# Minibinder design against lactoylglutathione lyase

The target was lactoylglutathione lyase from Alphaproteobacteria.

Target sequence: MQLDHITIRTSDLPRARAFFLEVFPDLEERPRPKAIERIPGHWLYSGEEPIVHLIGSFGGQLAHGGEAWDHIGFRLDDFAGFRDRLERLKIAYAPMELPELCERRLFFRTPGGPLIEAVFRDTQN

Starting binder: SRREMRLIADGLISLRAMAKDEPGYDKKEMLSVLDDIKREVEKDPDLTRGQIRELKRLINRIKRIVQ

Folding the sequences together gives this model.
Amino acid sequence: MQLDHITIRTSDLPRARAFFLEVFPDLEERPRPKAIERIPGHWLYSGEEPIVHLIGSFGGQLAHGGEAWDHIGFRLDDFAGFRDRLERLKIAYAPMELPELCERRLFFRTPGGPLIEAVFRDTQN
Amino acid sequence: SRREMRLIADGLISLRAMAKDEPGYDKKEMLSVLDDIKREVEKDPDLTRGQIRELKRLINRIKRIVQ
Repeated sequence: MQLDHITIRTSDLPRARAFFLEVFPDLEERPRPKAIERIPGHWLYSGEEPIVHLIGSFGGQLAHGGEAWDHIGFRLDDFAGFRDRLERLKIAYAPMELPELCERRLFFRTPGGPLIEAVFRDTQN
Repeated sequence: SRREMRLIADGLISLRAMAKDEPGYDKKEMLSVLDDIKREVEKDPDLTRGQIRELKRLINRIKRIVQ
């Protein structure tokens, strides 16, 4: 299992960007794909991976001083075993299939509400 | 490429999470952004026809949440 990324909603993108780049000097901003440039946001890379995603709030009500956790993403193996465990624990989840990526994703929440994304890259050509 | 599609999907999933979870965001602006993403996806040279179709399906699902 690997931590894939964190996503943070903010009403002040320049402030959040400066914070992460100053606190974590190994992070580097790189351009997002052109198709999603209209989403207000910044992606901060460690090596080749965008591990911190900042997203604007579209004027939303953010409870903790203008920022909120959007979700946390994990990369895992064994989709069936993980799904079966969520069912045994009676944890509600939403599946998403992305066949063109050879990926399946599961979305579920902690008891307090924060969203988790589980990404399964079960590649078969 | 799969990487191009994955990065676009990740951006869309952040919008989906906000649309399901956040009160008070500007729905008109988010719908406008989603329509622009759909147009850009259609003309992205790094996406196959299947990838474009799948991303548009995801965009439409998010629009239903917003609406």

All structures and binding outcomes here were predicted by computation, and none was measured.

Round 1. Binder Ser14 was changed to Asp in helix 1, and Ile37 to Val in helix 2. Ser14 had grazed target Thr7, Ile55, Asp70 and His71, while Ile37 lay against Ala35, Ile36 and Ile39. The variant was predicted to rank above the starting binder and became the running best. Val37 kept the same partners, and Asp14 hydrogen-bonded to target Thr7 and His53. Anchoring these polar strand residues may have helped, though neither change was tested alone.

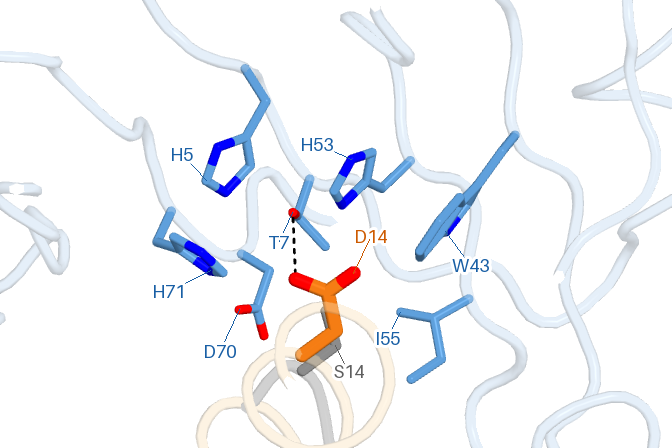
Ser14 to Asp near target Thr7 and His53, with the old side chain gray, the new one orange and target residues blue. Only one of the repeated predictions is pictured each time, with dashes for its possible hydrogen bonds; the discussion ignores those that don't recur across predictions.

Round 2. Binder Asp14, bonded to target Thr7 and His53, became Trp, and loop residue Glu22, salt-bridged to target Arg9, became His. Of the two designs, the running best was predicted to bind far better. The variant could not be placed reliably, perhaps because the bulky indole did not fit the polar site.

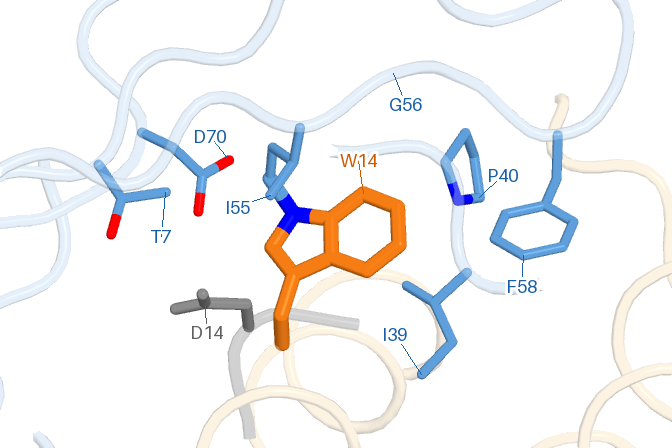
Asp14 to Trp near target Thr7, Ile55 and Asp70.

Round 3. Binder Ala17, a loop residue skimming target Asp70, His71 and Leu115, became Arg, and Val37, against Ala35, Ile36 and Ile39, returned to Ile. Predicted affinity stayed near baseline, and neither change was kept. Ile37 had the same partners. Arg17 formed a salt bridge with target Asp70 but approached Arg109, so attraction and repulsion may have cancelled.

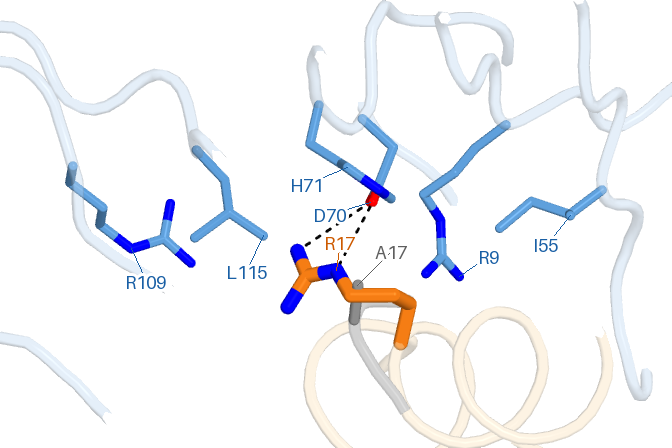
Ala17 to Arg near target Asp70, Arg109 and Leu115.

Round 4. In binder helix 1, Leu7 was changed to Phe and Gly11 to Asn. Leu7 had rested on target Pro33 and Trp43, and Gly11 had brushed Ile36, Ile39 and Trp43. In the prediction, the variant appeared to bind far less tightly. Phe7 kept its partners and Asn11 met Ile36 and Trp43, but binder Arg3 lost its hydrogen bond to the target's Glu48 backbone. Added bulk may have crowded this hydrophobic patch.

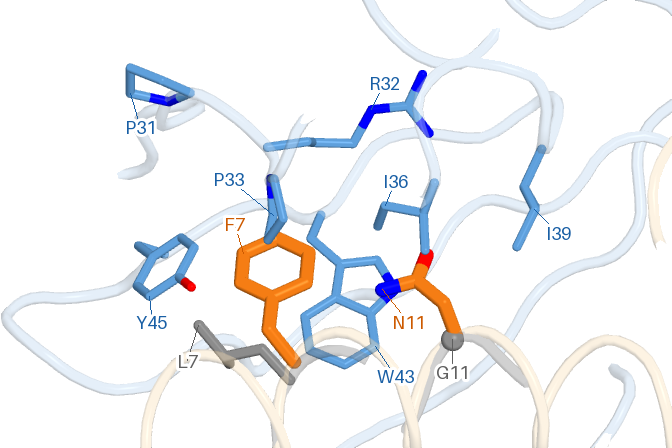
Leu7 to Phe and Gly11 to Asn near target Pro33, Ile36 and Trp43.

Round 5. Binder Tyr25 in the loop became Pro, and Glu29 in helix 2 became Arg. Both had touched target Phe58. The variant was predicted to rank below the running best. Both replacements still reached Phe58, but binder Asp14 lost its hold on Thr7. Losing the aromatic ring or stiffening the loop could have been responsible.

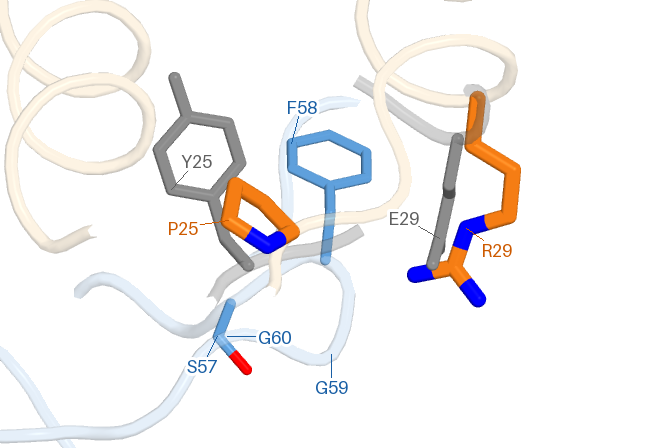
Tyr25 to Pro and Glu29 to Arg near target Phe58.

Round 6. Binder Asp26, a loop residue bonded backbone to backbone with target Phe58, became Asn. Neither design was predicted to be the better binder, so Asp stayed. Asn26 kept the bond and also leaned on Phe58. A main-chain interaction probably had little need of the charge.

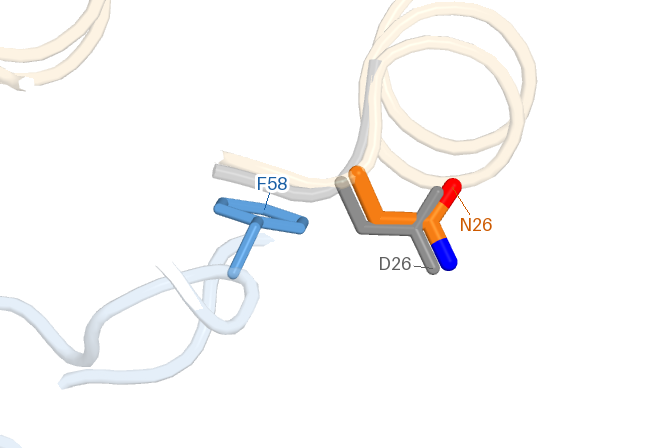
Asp26 to Asn beside target Phe58.

Round 7. Binder Val33 in helix 2, nestled against target Arg38, Ile39 and Phe58, became Phe. This sharply lowered predicted affinity from the running best. Phe33 met the same residues, but binder Ile8 lost target Ile36 and binder Leu15 lost Ile55. The ring was probably too large and disturbed the neighboring helix.

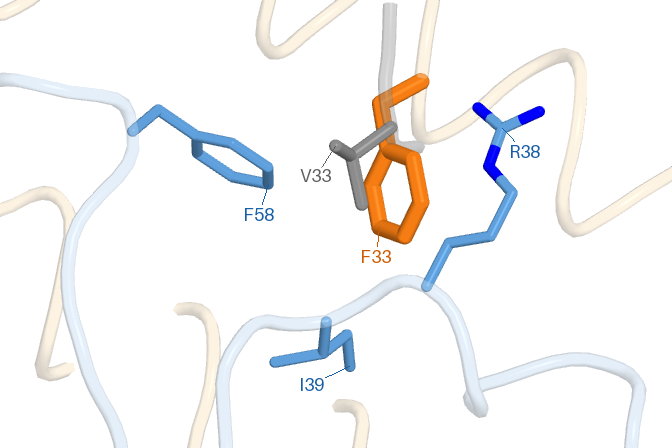
Val33 to Phe among target Arg38, Ile39 and Phe58.

Round 8. Binder Asp14, bonded to target Thr7 and His53, became Asn. Glu54 in helix 3, which touched target Leu98 and bonded to the Glu100 backbone, became Asp. The modelled variant appeared to bind much less tightly. The hydrogen bonds survived, but Asn14 sat less snugly and Asp54 traded Leu98 for Pro99. Either the lost charge or the shorter reach may have mattered.

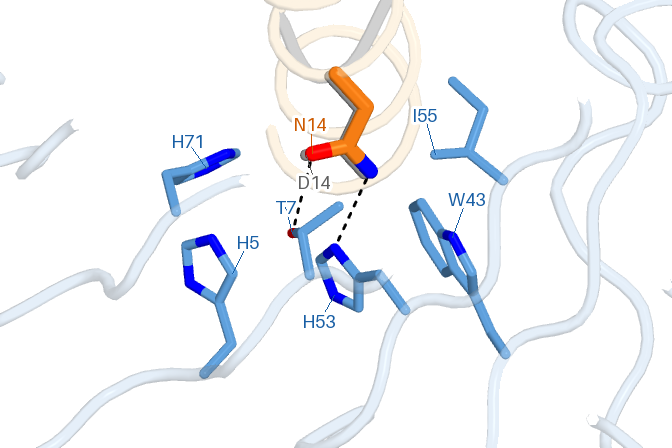
Asp14 to Asn near target Thr7 and His53.

Round 9. In the binder's loops, Tyr25, against target Phe58, became Phe, and Thr48, only grazing target Glu100, became Arg. The variant was predicted to rank above the running best and replaced it. Phe25 still met Phe58, and Arg48 made no lasting target contact. Nearby, binder Glu54 gained target Pro99 and Leu58 gained Met96, hinting that helix 3 had settled differently.

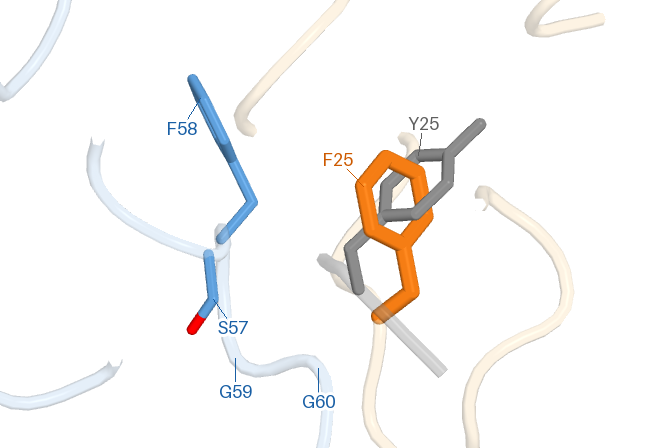
Tyr25 to Phe beside target Phe58.

Round 10. Binder Glu22, the loop residue salt-bridged to target Arg9, became Tyr. Of the two, the running best was the better predicted binder. Tyr22 lay against Arg9 without pairing with its charge, and binder Pro23 lost its backbone bond to target Gln61. The ring may have displaced the loop.

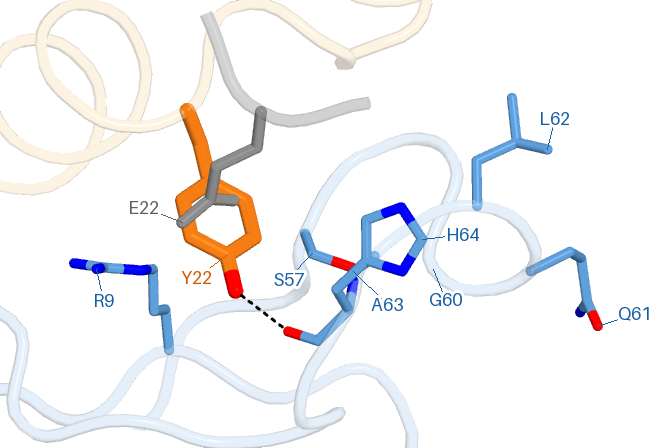
Glu22 to Tyr near target Arg9 and Gln61.

Round 11. In binder helix 1, Leu7, on target Pro33 and Trp43, became Tyr, and Arg16, on target Phe107, became Trp. Together they lowered predicted affinity. Both kept their partners and Tyr7 also reached Pro50, but the bond from binder Arg3 to target Glu48 disappeared again. The larger rings may have shifted the helix.

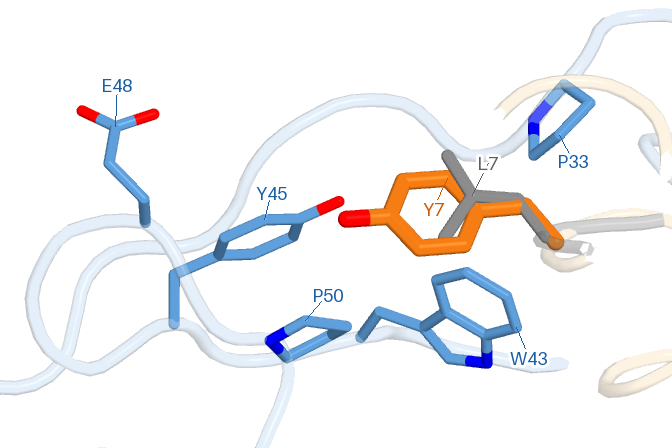
Leu7 to Tyr near target Pro33, Trp43 and Pro50.

Round 12. Binder Leu7, on target Pro33 and Trp43, became Ala, and Asp26, backbone-bonded to target Phe58, became Glu. The variant appeared to bind less tightly in the prediction. Both retained those contacts, yet binder Arg3 once more let go of Glu48. Since larger and smaller residues at position 7 shared this loss, leucine's shape may have seated the helix best, though each came with a second change.

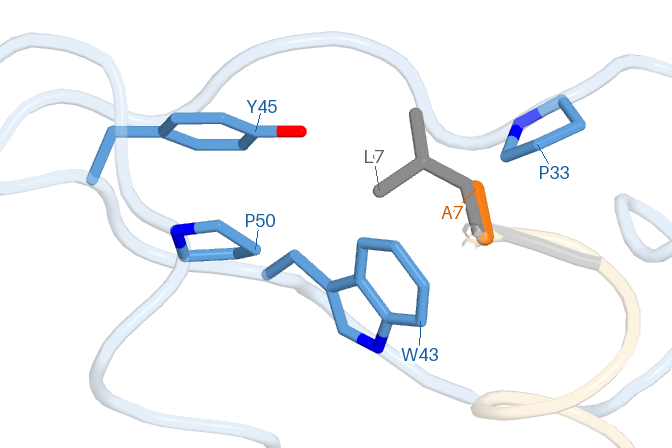
Leu7 to Ala near target Pro33 and Trp43.

Round 13. Binder Phe25, against target Phe58, was changed back to Tyr. The variant was predicted to rank above the running best and was carried forward. Tyr25 still met Phe58, and binder Ala17 regained a backbone bond to target Arg9, while Glu22 lost its salt bridge. No direct contact explained the hydroxyl's benefit. With Tyr restored, the gain in round 9 pointed to Arg48.

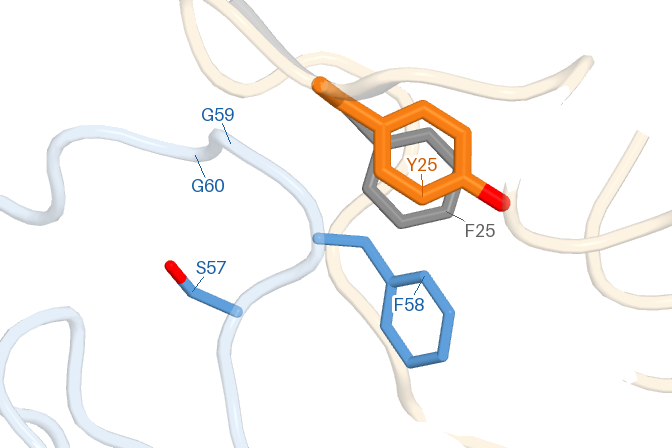
Phe25 to Tyr beside target Phe58.

Round 14. Binder Ile13 in helix 1, against target Met96, Arg105 and Phe107, became Tyr, and Arg48, without a stable target partner, became His. The better predicted binder of the two was the running best. Tyr13 additionally reached target Leu98 and His48 hydrogen-bonded to Glu100, but binder Asp14, Arg16 and Ala17 each lost contact with a partner. The bulkier tyrosine may have unseated its neighbors, or Arg48 may have been missed.

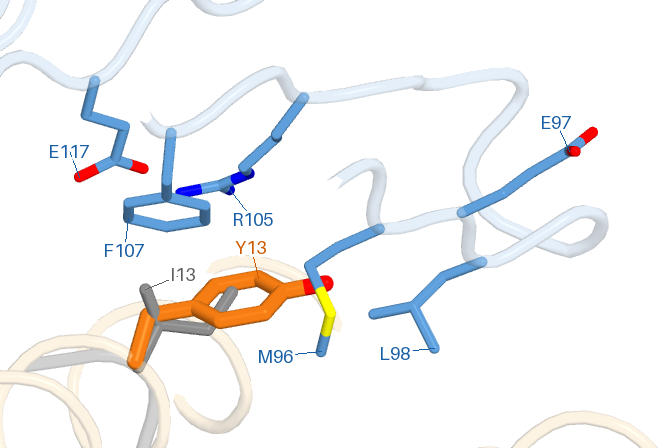
Ile13 to Tyr near target Met96, Leu98, Arg105 and Phe107.

Round 15. Binder Asp14, bonded to target Thr7 and His53 and touching Ile55, became Glu. Ser32 in helix 2, with no regular target contact, became Ala. Predicted affinity fell far below that of the running best. Ala32 stayed clear of the target, while Glu14 kept the hydrogen bonds but lost Ile55. Charge was preserved, so the extra length was a plausible cause.

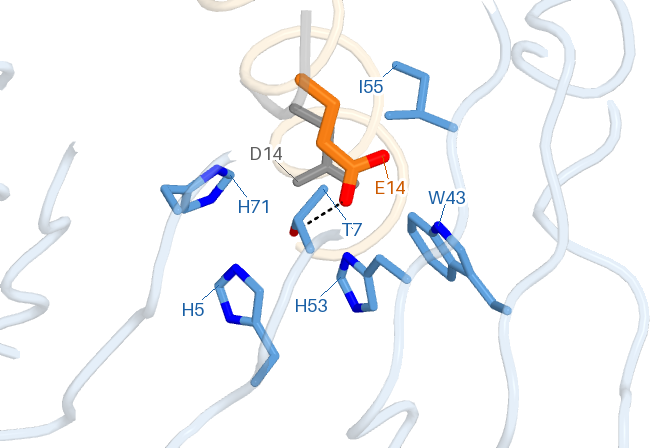
Asp14 to Glu near target Thr7, His53 and Ile55.

Round 16. Binder Leu15 in helix 1, against target Ile39 and Phe58, became Ile. Glu54, which lay along target Leu98 to Glu100 and bonded to the Glu100 backbone, became Lys. The modelled variant appeared to bind far less tightly. Ile15 lost Phe58, and Lys54 lost Leu98, Pro99 and the hydrogen bond. These losses may have outweighed removing the like charge beside Glu100.

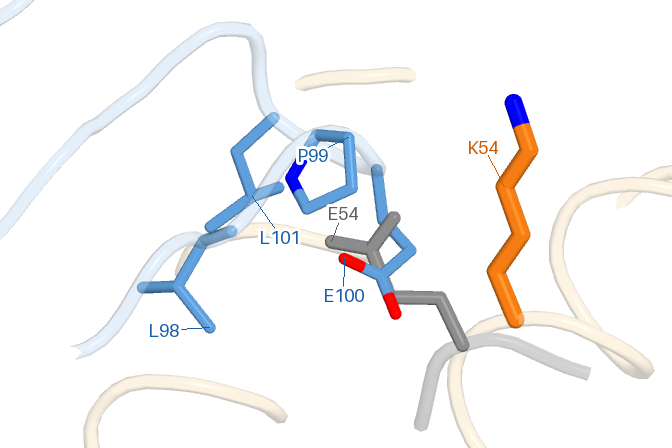
Glu54 to Lys near target Leu98, Pro99 and Glu100.

Round 17. Binder Asp14, bonded to target Thr7 and His53, became Ile, and loop residue Pro23, backbone-bonded to target Gln61, became Val. The variant was predicted to rank far below the running best, and its position on the target was uncertain. Isoleucine could not supply aspartate's hydrogen bonds, and replacing proline may have loosened the loop.

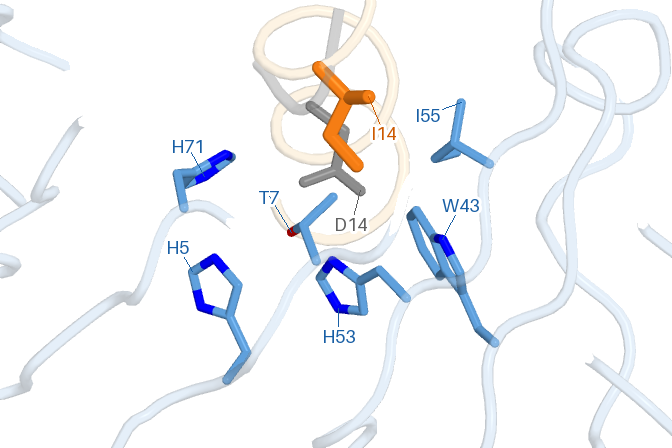
Asp14 to Ile near target Thr7 and His53.

The best design overall came from round 13 and carried Ser14 to Asp, Ile37 to Val and Thr48 to Arg. It was predicted to bind far better than the start, with a confidently modelled interface.

Final binder: SRREMRLIADGLIDLRAMAKDEPGYDKKEMLSVLDDVKREVEKDPDLRRGQIRELKRLINRIKRIVQ

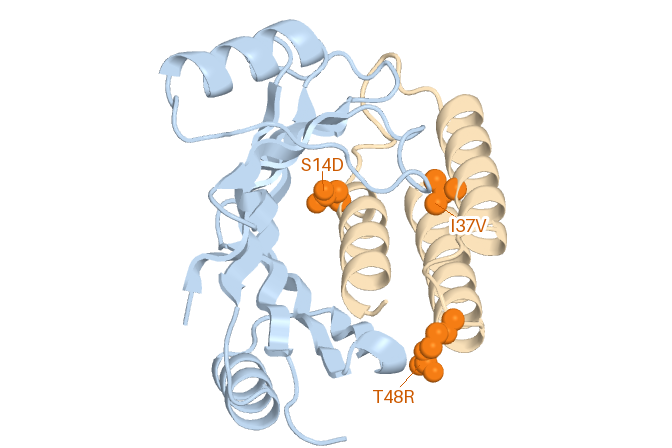
The final complex, with the target pale blue, the binder pale orange and side chains that differ from the start as orange spheres.

The predictions favored a short, acidic side chain at binder position 14, bonded to target Thr7 and His53. Variants with Asn, Glu, Ile or Trp there all fared far worse, though each carried another change. Around this anchor, they favored moderately sized aliphatic binder residues: Leu7 on target Pro33 and Trp43, Ile13 on Met96 and Phe107, Leu15 on Ile39 and Phe58, and Val33 on Arg38, Ile39 and Phe58. They also preferred binder Tyr25 beside target Phe58, Glu22 in the loop, Glu54 at the Glu100 backbone, and Arg48, whose benefit the contacts left unexplained. Binder position 26 tolerated Asp or Asn.

The predictions argued against aromatic bulk at binder positions 22 and 33 and, less directly, at 7 and 13. Extra contacts or a better-looking charge match did not improve predicted binding when existing interactions were lost along the way.